Designing a nanobody against a DUF2442 domain-containing protein

The target is a DUF2442 domain-containing protein from Sphingobacteriaceae: MGIIEIKDIQFIGNSAMMLFLSNDRTFIVPLDKFEKIAQLDAEQRADYEVIDGDSLSFLAIDDIYSIYELMGL

The starting nanobody, numbered sequentially along its chain, is: QVQLVESGGGLAQAGGSLRLSCAASGRISGTIPMAWFRQPPGKEREFVAAGIWSEGSTYYADSVKGRFTISRDNAKNTVYLQMNSLKPEDTAVYYCAAFERNPNGRGEPLEYWGQGTQVTVSS

Computed backbone of the complex, before any changes:
């Protein structure tokens, strides 16, 4: 597995999230197992940070999500 | 501007199968994810399946993995959802959607939705 970084995210309603990756691919994360992310409103969704390229942090959530956890690896 | 039209819904018995179709009125790039969502009675719309055909990637909600298959006929500009081993819990209005990246949308894509097709699964 090569090193993959998160460039951007965008949401599909409250049920899925798109990850735009450094290898120009897009991964879709169903949010049924990520309830804290699913419950974010639009302002909270926009208030995120990518840490070290491979971890996703939202200001409204204490947890930090690795790209591997989001991709189910 | 793209219009999406679902068809193939209807009544099925538990354990049965249905195949939904989603016809696009305009060309949709293979880089744009296309997905199926459903809205069960009295509940919020939930993700079912998605595909990104330029990558050959598909994604499924846990509740449908192994039972539902999303596919695309590139020649017909049509996306399908093959639903096998249907359960009463699969009863919902099923929607086809496409999600175009919007860098200026603050995490919200440009969304294109069909009108929906009813699937009812009796026990």
């Amino acid at each position: 597995m090569g090193i993959i970084e998160i460039k951007d995210i965008q949401f599909i309603g409250n049920s899925a999230m798109m990850l735009f990756l450094s290898n120009d691919r897009t991964f879709i994360v169903p949010l049924d197992k990520f309830e804290k992310i699913a419950q974010l409103d639009a302002e909270q969704r926009a208030d995120y940070e990518v840490i070290d390229g491979d971890s996703l942090s939202f200001l409204a959530i204490d947890d930090i999500y690795s790209i591997y956890e989001l991709m189910g690896l | 501007q793209v219009q999406l039209v679902e068809s193939g819904g209807g009544l099925a018995q538990a354990g049965g199968s249905l195949r939904l179709s989603c016809a696009a009125s305009g060309r949709i790039s293979g880089t744009i994810p296309m997905a199926w969502f459903r809205q069960p009675p009295g509940k919020e719309r939930e993700f079912v399946a998605a595909g990104i055909w330029s990558e050959g990637s598909t994604y499924y909600a846990d509740s449908v993995k192994g039972r539902f298959t999303i596919s695309r006929d590139n020649a017909k500009n049509t996306v399908y959802l093959q639903m096998n081993s249907l359960k009463p819990e699969d009863t919902a209005v099923y929607y086809c959607a496409a999600f175009e990246r919007n860098p200026n949308g603050r995490g919200e894509p440009l969304e294109y939705w069909g009108q929906g097709t009813q699937v009812t699964v009796s026990s």

All structures and outcomes here are computational predictions, judged at the binding interface rather than measured.

1. What is the expected binding outcome of N102R, P103D, R106K and E108T, all in CDR3? Result: Probably weaker binding than the starting design, our first baseline. There, binder Glu108 forms a salt bridge with target Arg45, Arg106 rests on target Ala46, and Asn102 and Pro103 meet target Gln10. The mutant cannot be placed reliably. Threonine cannot make a salt bridge, but any of the four replacements could contribute.

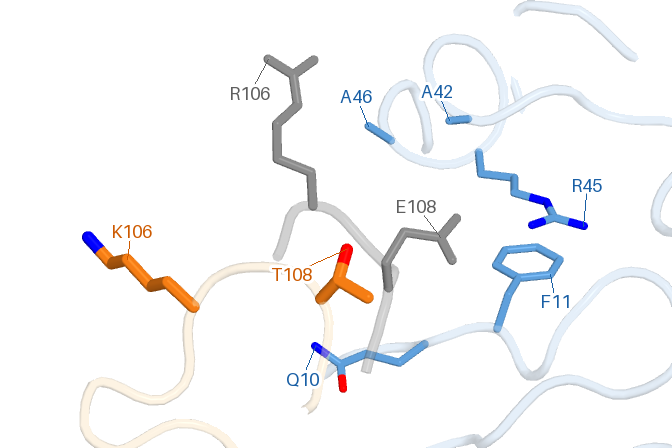
E108T and R106K overlaid on the baseline pose near target Arg45 and Ala46, with old side chains gray, new ones orange and target residues blue. In every panel, a dashed line is a polar contact in that particular model; the text follows the consensus of the predictions, so the two can differ.

2. How do the CDR3 replacements F99D, R101L and G107T compare with the baseline? Result: The mutant probably underperforms it by far, and its pose is uncertain. In the baseline, binder Phe99 covers target Ile12 and Met18, Arg101 pairs with target Asp8, and Gly107 hydrogen-bonds backbone to backbone with target Phe11. Putting a charge against a greasy patch is one plausible cost.

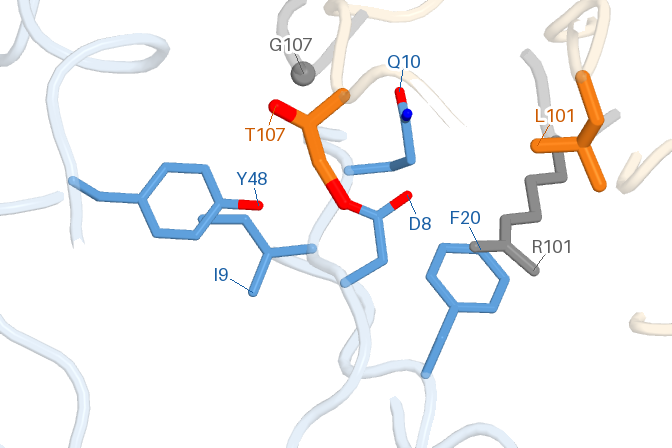
G107T and R101L, with target Asp8, Gln10 and Phe20.

3. If R101E alone goes into CDR3, is the complex more or less stable? Result: Less stable, by prediction. Binder Arg101 forms a salt bridge with target Asp8 and lies against Phe20. No dependable pose emerges for glutamate, whose negative charge would presumably repel Asp8.

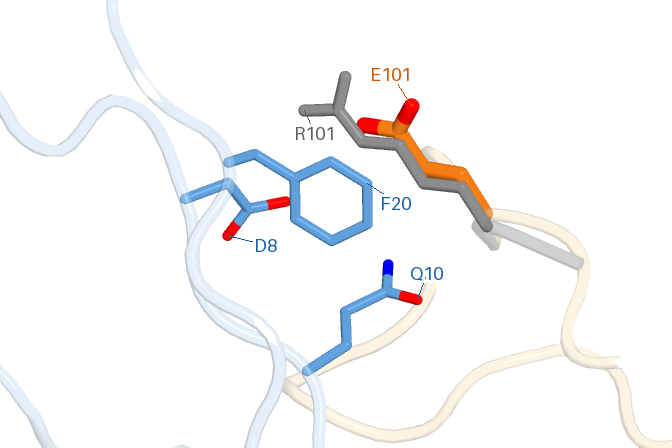
R101E, with target Asp8, Gln10 and Phe20.

4. What should we expect from Y59R in CDR2 with F99E, N102I and R106Y in CDR3? Result: Probably much weaker binding. Baseline Tyr59 hydrogen-bonds to the backbone of target Thr26 and packs against Phe27 and Ile28. Both it and binder Phe99 trade an aromatic ring for a charge beside nonpolar target residues. That may be unfavorable, though the mutant's contacts are unresolved.

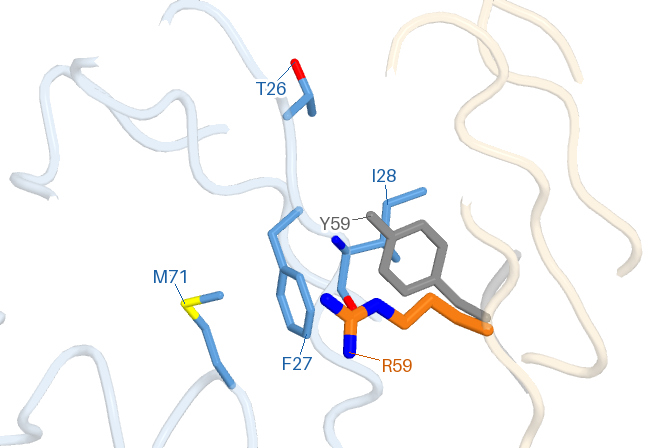
Y59R overlaid on the baseline pose, with target Thr26, Phe27 and Ile28.

5. How does E55Q, in CDR2, fare against the baseline? Result: It probably outperforms it by far and becomes the new baseline. Like the glutamate, binder Gln55 packs against target Arg25 and hydrogen-bonds to the Thr26 backbone. It also packs against Thr26 and bonds to Arg25 through its own backbone. A neutral amide seems to suit this strand better, even though binder Arg101 loses its salt bridge with target Asp8.

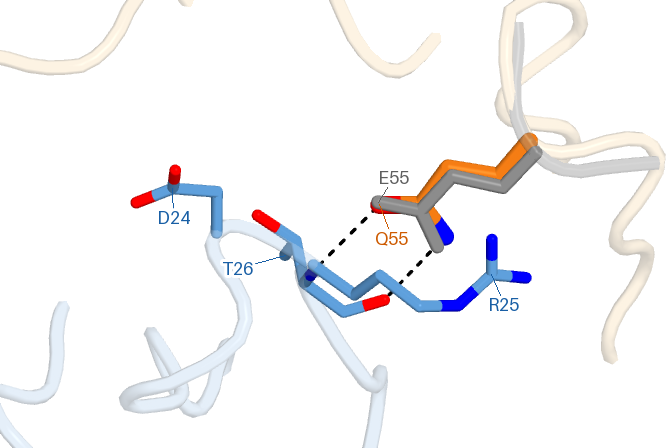
E55Q, with target Asp24, Arg25 and Thr26.

6. With Y59N in CDR2 and F99A, R101Y and P109A in CDR3, is the complex more or less stable? Result: It is predicted to be more stable, and all four carry forward. Where binder Arg101 only packed against target Phe20, Tyr101 lies across Asp8, Gln10 and Phe20 and hydrogen-bonds to Asp8. Ala99, though small, touches target Ile12 and Met18. Asn59 shifts to the target's Ile28 backbone and Pro30, while Ala109 trades proline's packing for a backbone bond with target Phe11. Binder Arg106 also gains a hydrogen bond to target Tyr48. The credit belongs to the group.

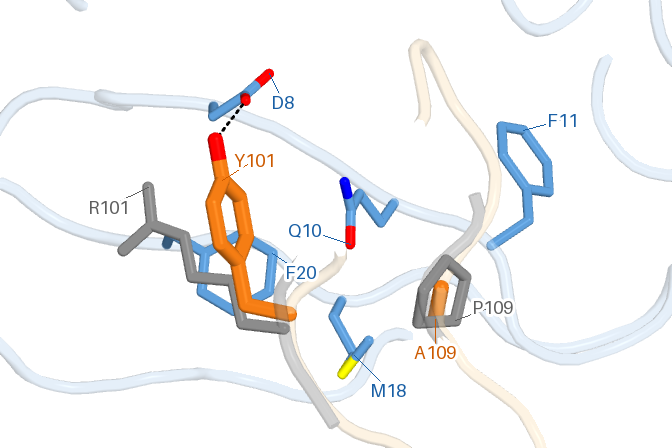
R101Y and P109A, with target Asp8, Gln10, Phe11, Met18 and Phe20.

7. What is the expected outcome of N59Q in CDR2 with G107Y and E111G in CDR3? Result: Probably greatly diminished binding, with no trustworthy pose. Baseline Gly107 bonds to the backbone of target Phe11, an approach that may leave no room for a ring. Glycine at binder position 111 also removes a side chain that touches target Ile12 and bonds to the Gly13 backbone.

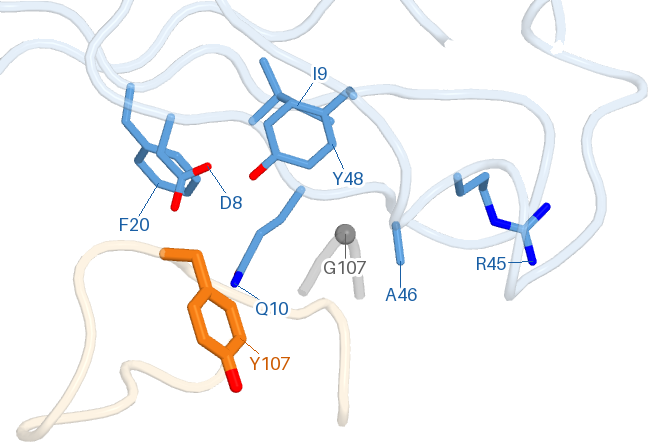
G107Y overlaid on the baseline pose, with target Ile9, Gln10 and Tyr48.

8. How do S54G and N59Y in CDR2, with A109P in CDR3, compare with the baseline? Result: The mutant probably outperforms it and takes its place. Restored binder Tyr59 again bonds to the target's Thr26 backbone and covers Phe27 and Ile28. Restored Pro109 gives up alanine's backbone bond but packs against target Gln10, Phe11 and Met18. Binder Pro33 gains contact with target Met18 and Ile28, while a few contacts elsewhere lapse. Position 54 has no consistent contact either way, so its part is unexplained.

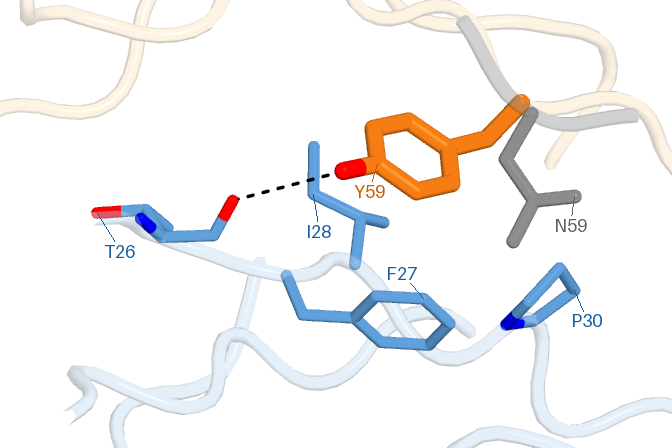
N59Y, with target Thr26, Phe27, Ile28 and Pro30.

9. If P33H in CDR1, Y59F in CDR2, and N102D and E111N in CDR3 go in, is the complex more or less stable? Result: Much less stable, by prediction, and the pose is unclear. Histidine may fit poorly where binder Pro33 meets target Met18 and Ile28, and Phe59 lacks the hydroxyl that bonds to target Thr26. Neither effect is isolated.

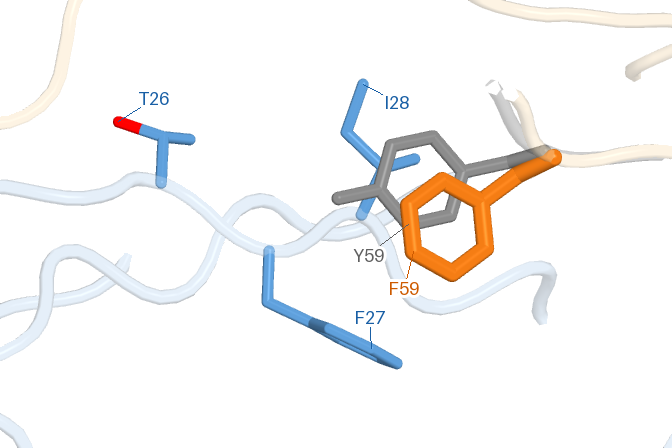
Y59F overlaid on the baseline pose, with target Thr26, Phe27 and Ile28.

10. What binding do we expect from Q55K and Y59V in CDR2 with G105Y in CDR3? Result: Probably far weaker binding. The model cannot settle on a placement. Lysine could bring a like charge to target Arg25, valine cannot reproduce binder Tyr59's hydrogen bond, and a ring may crowd the spot where binder Gly105's backbone bonds to target Gln10.

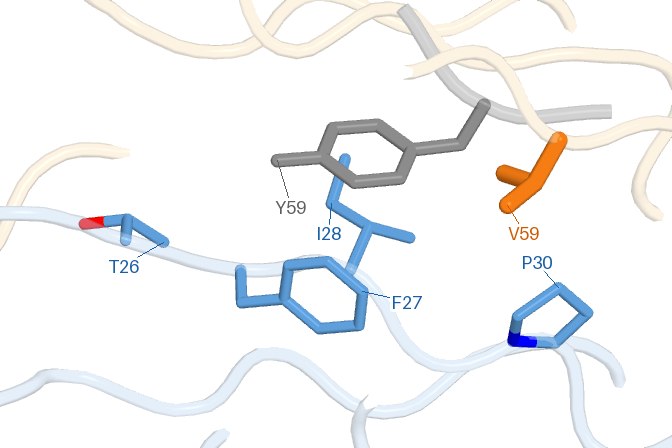
Y59V, with target Thr26, Phe27, Ile28 and Pro30.

11. How do S57T and Y59F in CDR2, with Y101L in CDR3, fare against the baseline? Result: The mutant probably underperforms it. Binder Phe59 still packs against target Phe27 and Ile28, and Leu101 against Gln10 and Phe20, but the hydrogen bonds to target Thr26 and Asp8 disappear with the hydroxyls. Binder Thr57 only grazes target Arg25. Packing alone appears insufficient, although some contacts elsewhere also go.

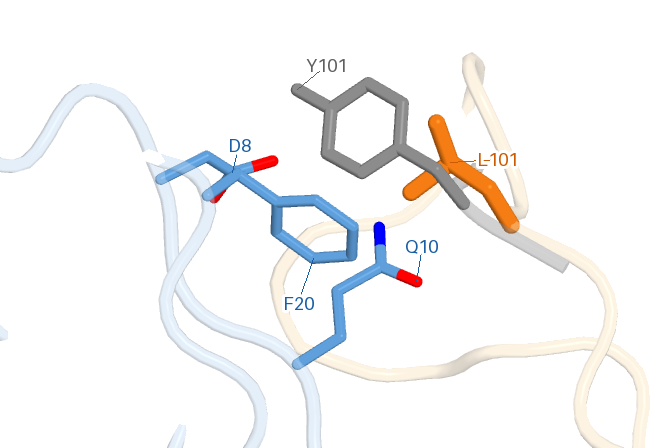
Y101L, with target Asp8, Gln10 and Phe20.

12. With only Y101L in CDR3, is the complex more or less stable? Result: It is predicted to be much less stable. Binder Leu101 merely brushes target Gln10 and Met18, losing tyrosine's bond to Asp8 and its packing on Phe20. Framework Trp113 also leaves target Ile12. This suggests that tyrosine's ring and hydroxyl matter here. The contacts do not fully explain why the previous mutant suffers less.

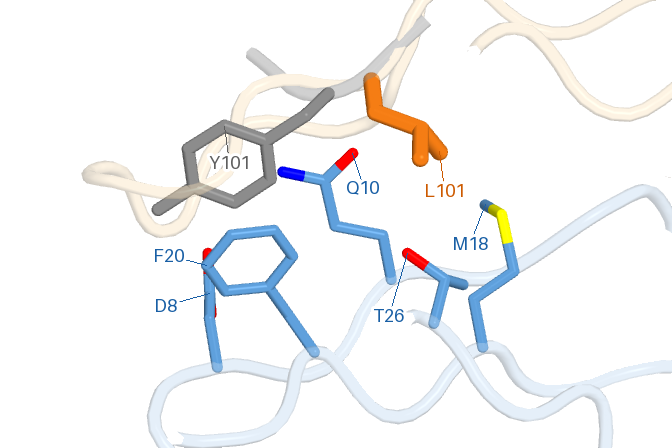
Y101L, with target Asp8, Gln10, Met18 and Phe20.

13. What is the expected outcome of P33E, in CDR1? Result: Probably much weaker binding, with no reliable pose. Binder Pro33 sits against target Met18 and Ile28, neither of which can offset a charge. Burying glutamate there is likely costly, and losing proline's rigidity may add to that.

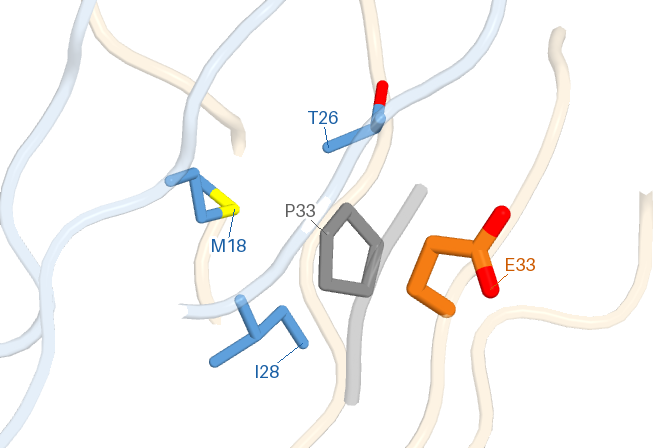
P33E, with target Met18, Thr26 and Ile28.

14. How does S57F in CDR2, with N102Y, R106Y and G107N in CDR3, compare with the baseline? Result: It probably underperforms by a wide margin, and its contacts are uncertain. Baseline Asn102 and Gly107 use their backbones to bond to target Gln10 and Phe11, while Arg106 bonds to target Ala46 and Tyr48. Changing all three may distort this closely fitted loop.

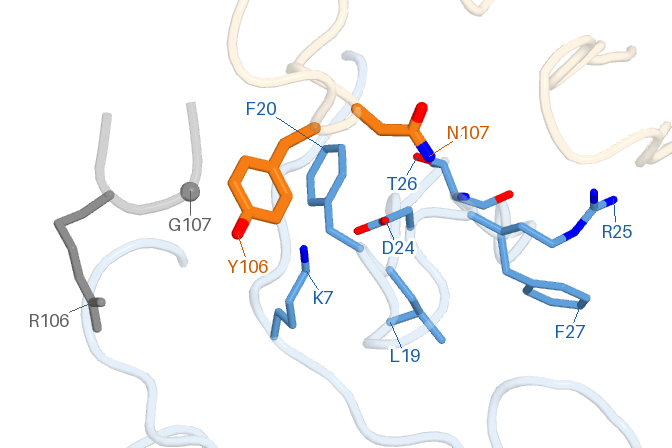
R106Y and G107N overlaid on the baseline pose, with target Phe20, Arg25 and Phe27.

15. If N102Y, R106V and G107S go into CDR3, is the complex more or less stable? Result: Much less stable, by prediction, with the placement again in doubt. Even serine may be too much where binder Gly107 meets target Phe11, or the loop may need glycine's backbone angles. The other two replacements could also be responsible.

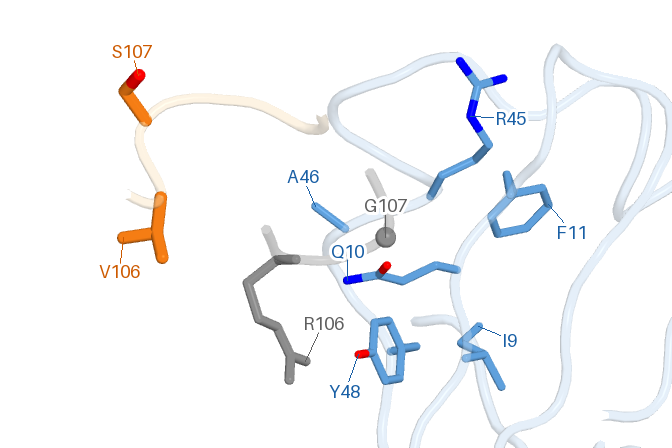
R106V and G107S overlaid on the baseline pose, with target Phe11, Ala46 and Tyr48.

16. What binding do we expect from R106K alone, in CDR3? Result: Probably about unchanged binding, and the baseline stays. Binder Arg106 packs against target Ala46 and Tyr48, bonding to both backbones and to the Tyr48 side chain. Lysine keeps only the packing on Ala46, so those hydrogen bonds apparently contribute little overall.

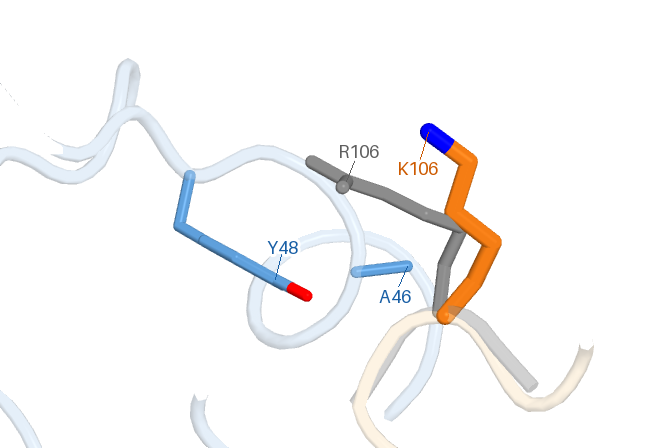
R106K, with target Ala46 and Tyr48.

17. How do Y101L, R106A and G107S, all in CDR3, fare against the baseline? Result: The mutant probably falls far short, and no clear pose is found. Y101L, which removes the bond to target Asp8, is already costly alone. What comes of shortening binder Arg106 beside target Ala46, or enlarging Gly107 beside target Phe11, cannot be separated.

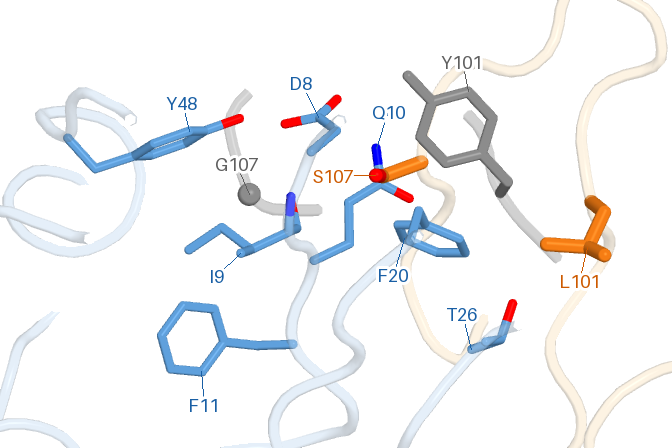
G107S and Y101L overlaid on the baseline pose, with target Asp8, Phe11 and Phe20.

18. With Y59E in CDR2 and Y101L, E108Q and P109I in CDR3, is the complex more or less stable? Result: It is predicted to be much less stable, in a different pose. Binder Glu59 moves to target Phe11, Ile12 and Gly13, while Leu101 has no lasting contact. Binder Gln108, unable to form the salt bridge with target Arg45, bonds to the Ile28 backbone, and Ile109 lands on target Arg25 and Phe27. These contacts apparently compensate poorly for the old ones.

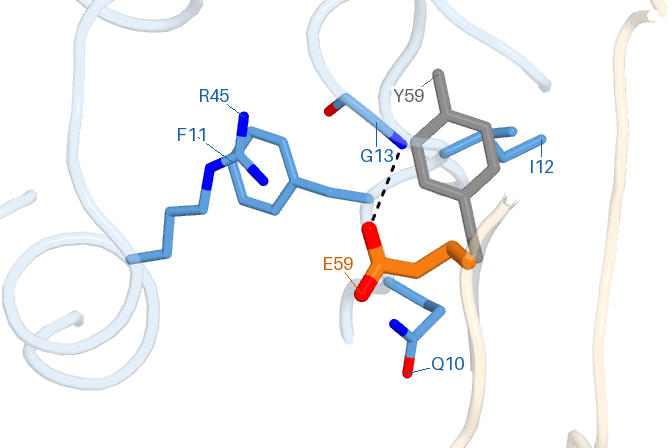
Y59E, with the baseline binder overlaid on the new pose near target Phe11, Ile12 and Gly13.

19. What is the expected outcome of Y59F in CDR2 with Y101G and G105Y in CDR3? Result: Probably far weaker binding, with an unresolved pose. The binder loses the hydroxyls that bond to target Thr26 and Asp8, along with the ring on Phe20. A new ring at position 105, beside target Gln10, evidently does not make up for them.

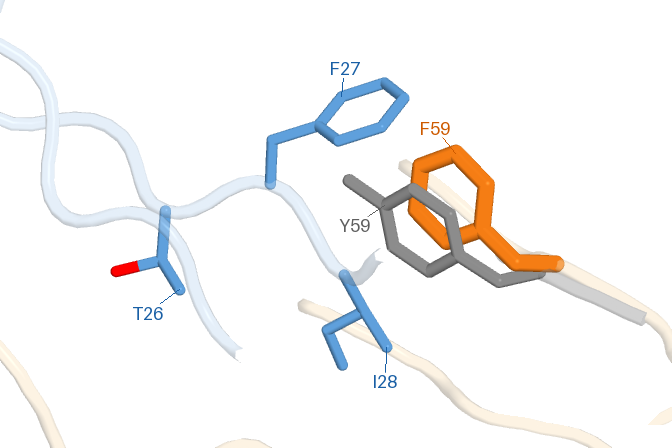
Y59F overlaid on the baseline pose, with target Thr26, Phe27 and Ile28.

The best design overall is mutant 8, which differs from the start by S54G, E55Q, F99A and R101Y. It is predicted to bind far better, with a confidently modelled interface: QVQLVESGGGLAQAGGSLRLSCAASGRISGTIPMAWFRQPPGKEREFVAAGIWGQGSTYYADSVKGRFTISRDNAKNTVYLQMNSLKPEDTAVYYCAAAEYNPNGRGEPLEYWGQGTQVTVSS

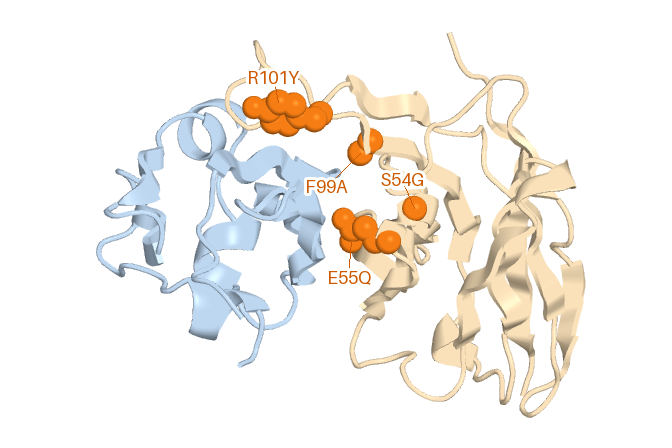
The final complex, with the target pale blue, the binder pale orange and side chains that differ from the start as orange spheres.

Against this target, the predictions favor side chains that both pack and hydrogen-bond along its strands. The clearest cases are binder Gln55, on target Arg25 and Thr26, and binder Tyr101, across target Asp8, Gln10 and Phe20. Binder Tyr59 plays a similar part at target Thr26 to Ile28, though it is only ever changed alongside other residues.

The target's nonpolar patch of Ile12, Met18 and Ile28 appears to suit uncharged partners such as binder Pro33, Ala99 and Pro109. The best design also keeps the CDR3 backbone bonds from Asn102, Gly105 and Gly107 to target Gln10 and Phe11, and Glu108's salt bridge with target Arg45. Binder position 106 accepts arginine or lysine. The untested framework contributes too, with Phe47 on target Ser15, Ala16 and Pro30, and Asp62 paired with target Lys33.

The predictions disfavor glutamate at binder position 33, and glutamate or leucine at 101. Every mutant that enlarges Gly105 or Gly107 also fares much worse, so keeping them is prudent, although neither is tested alone.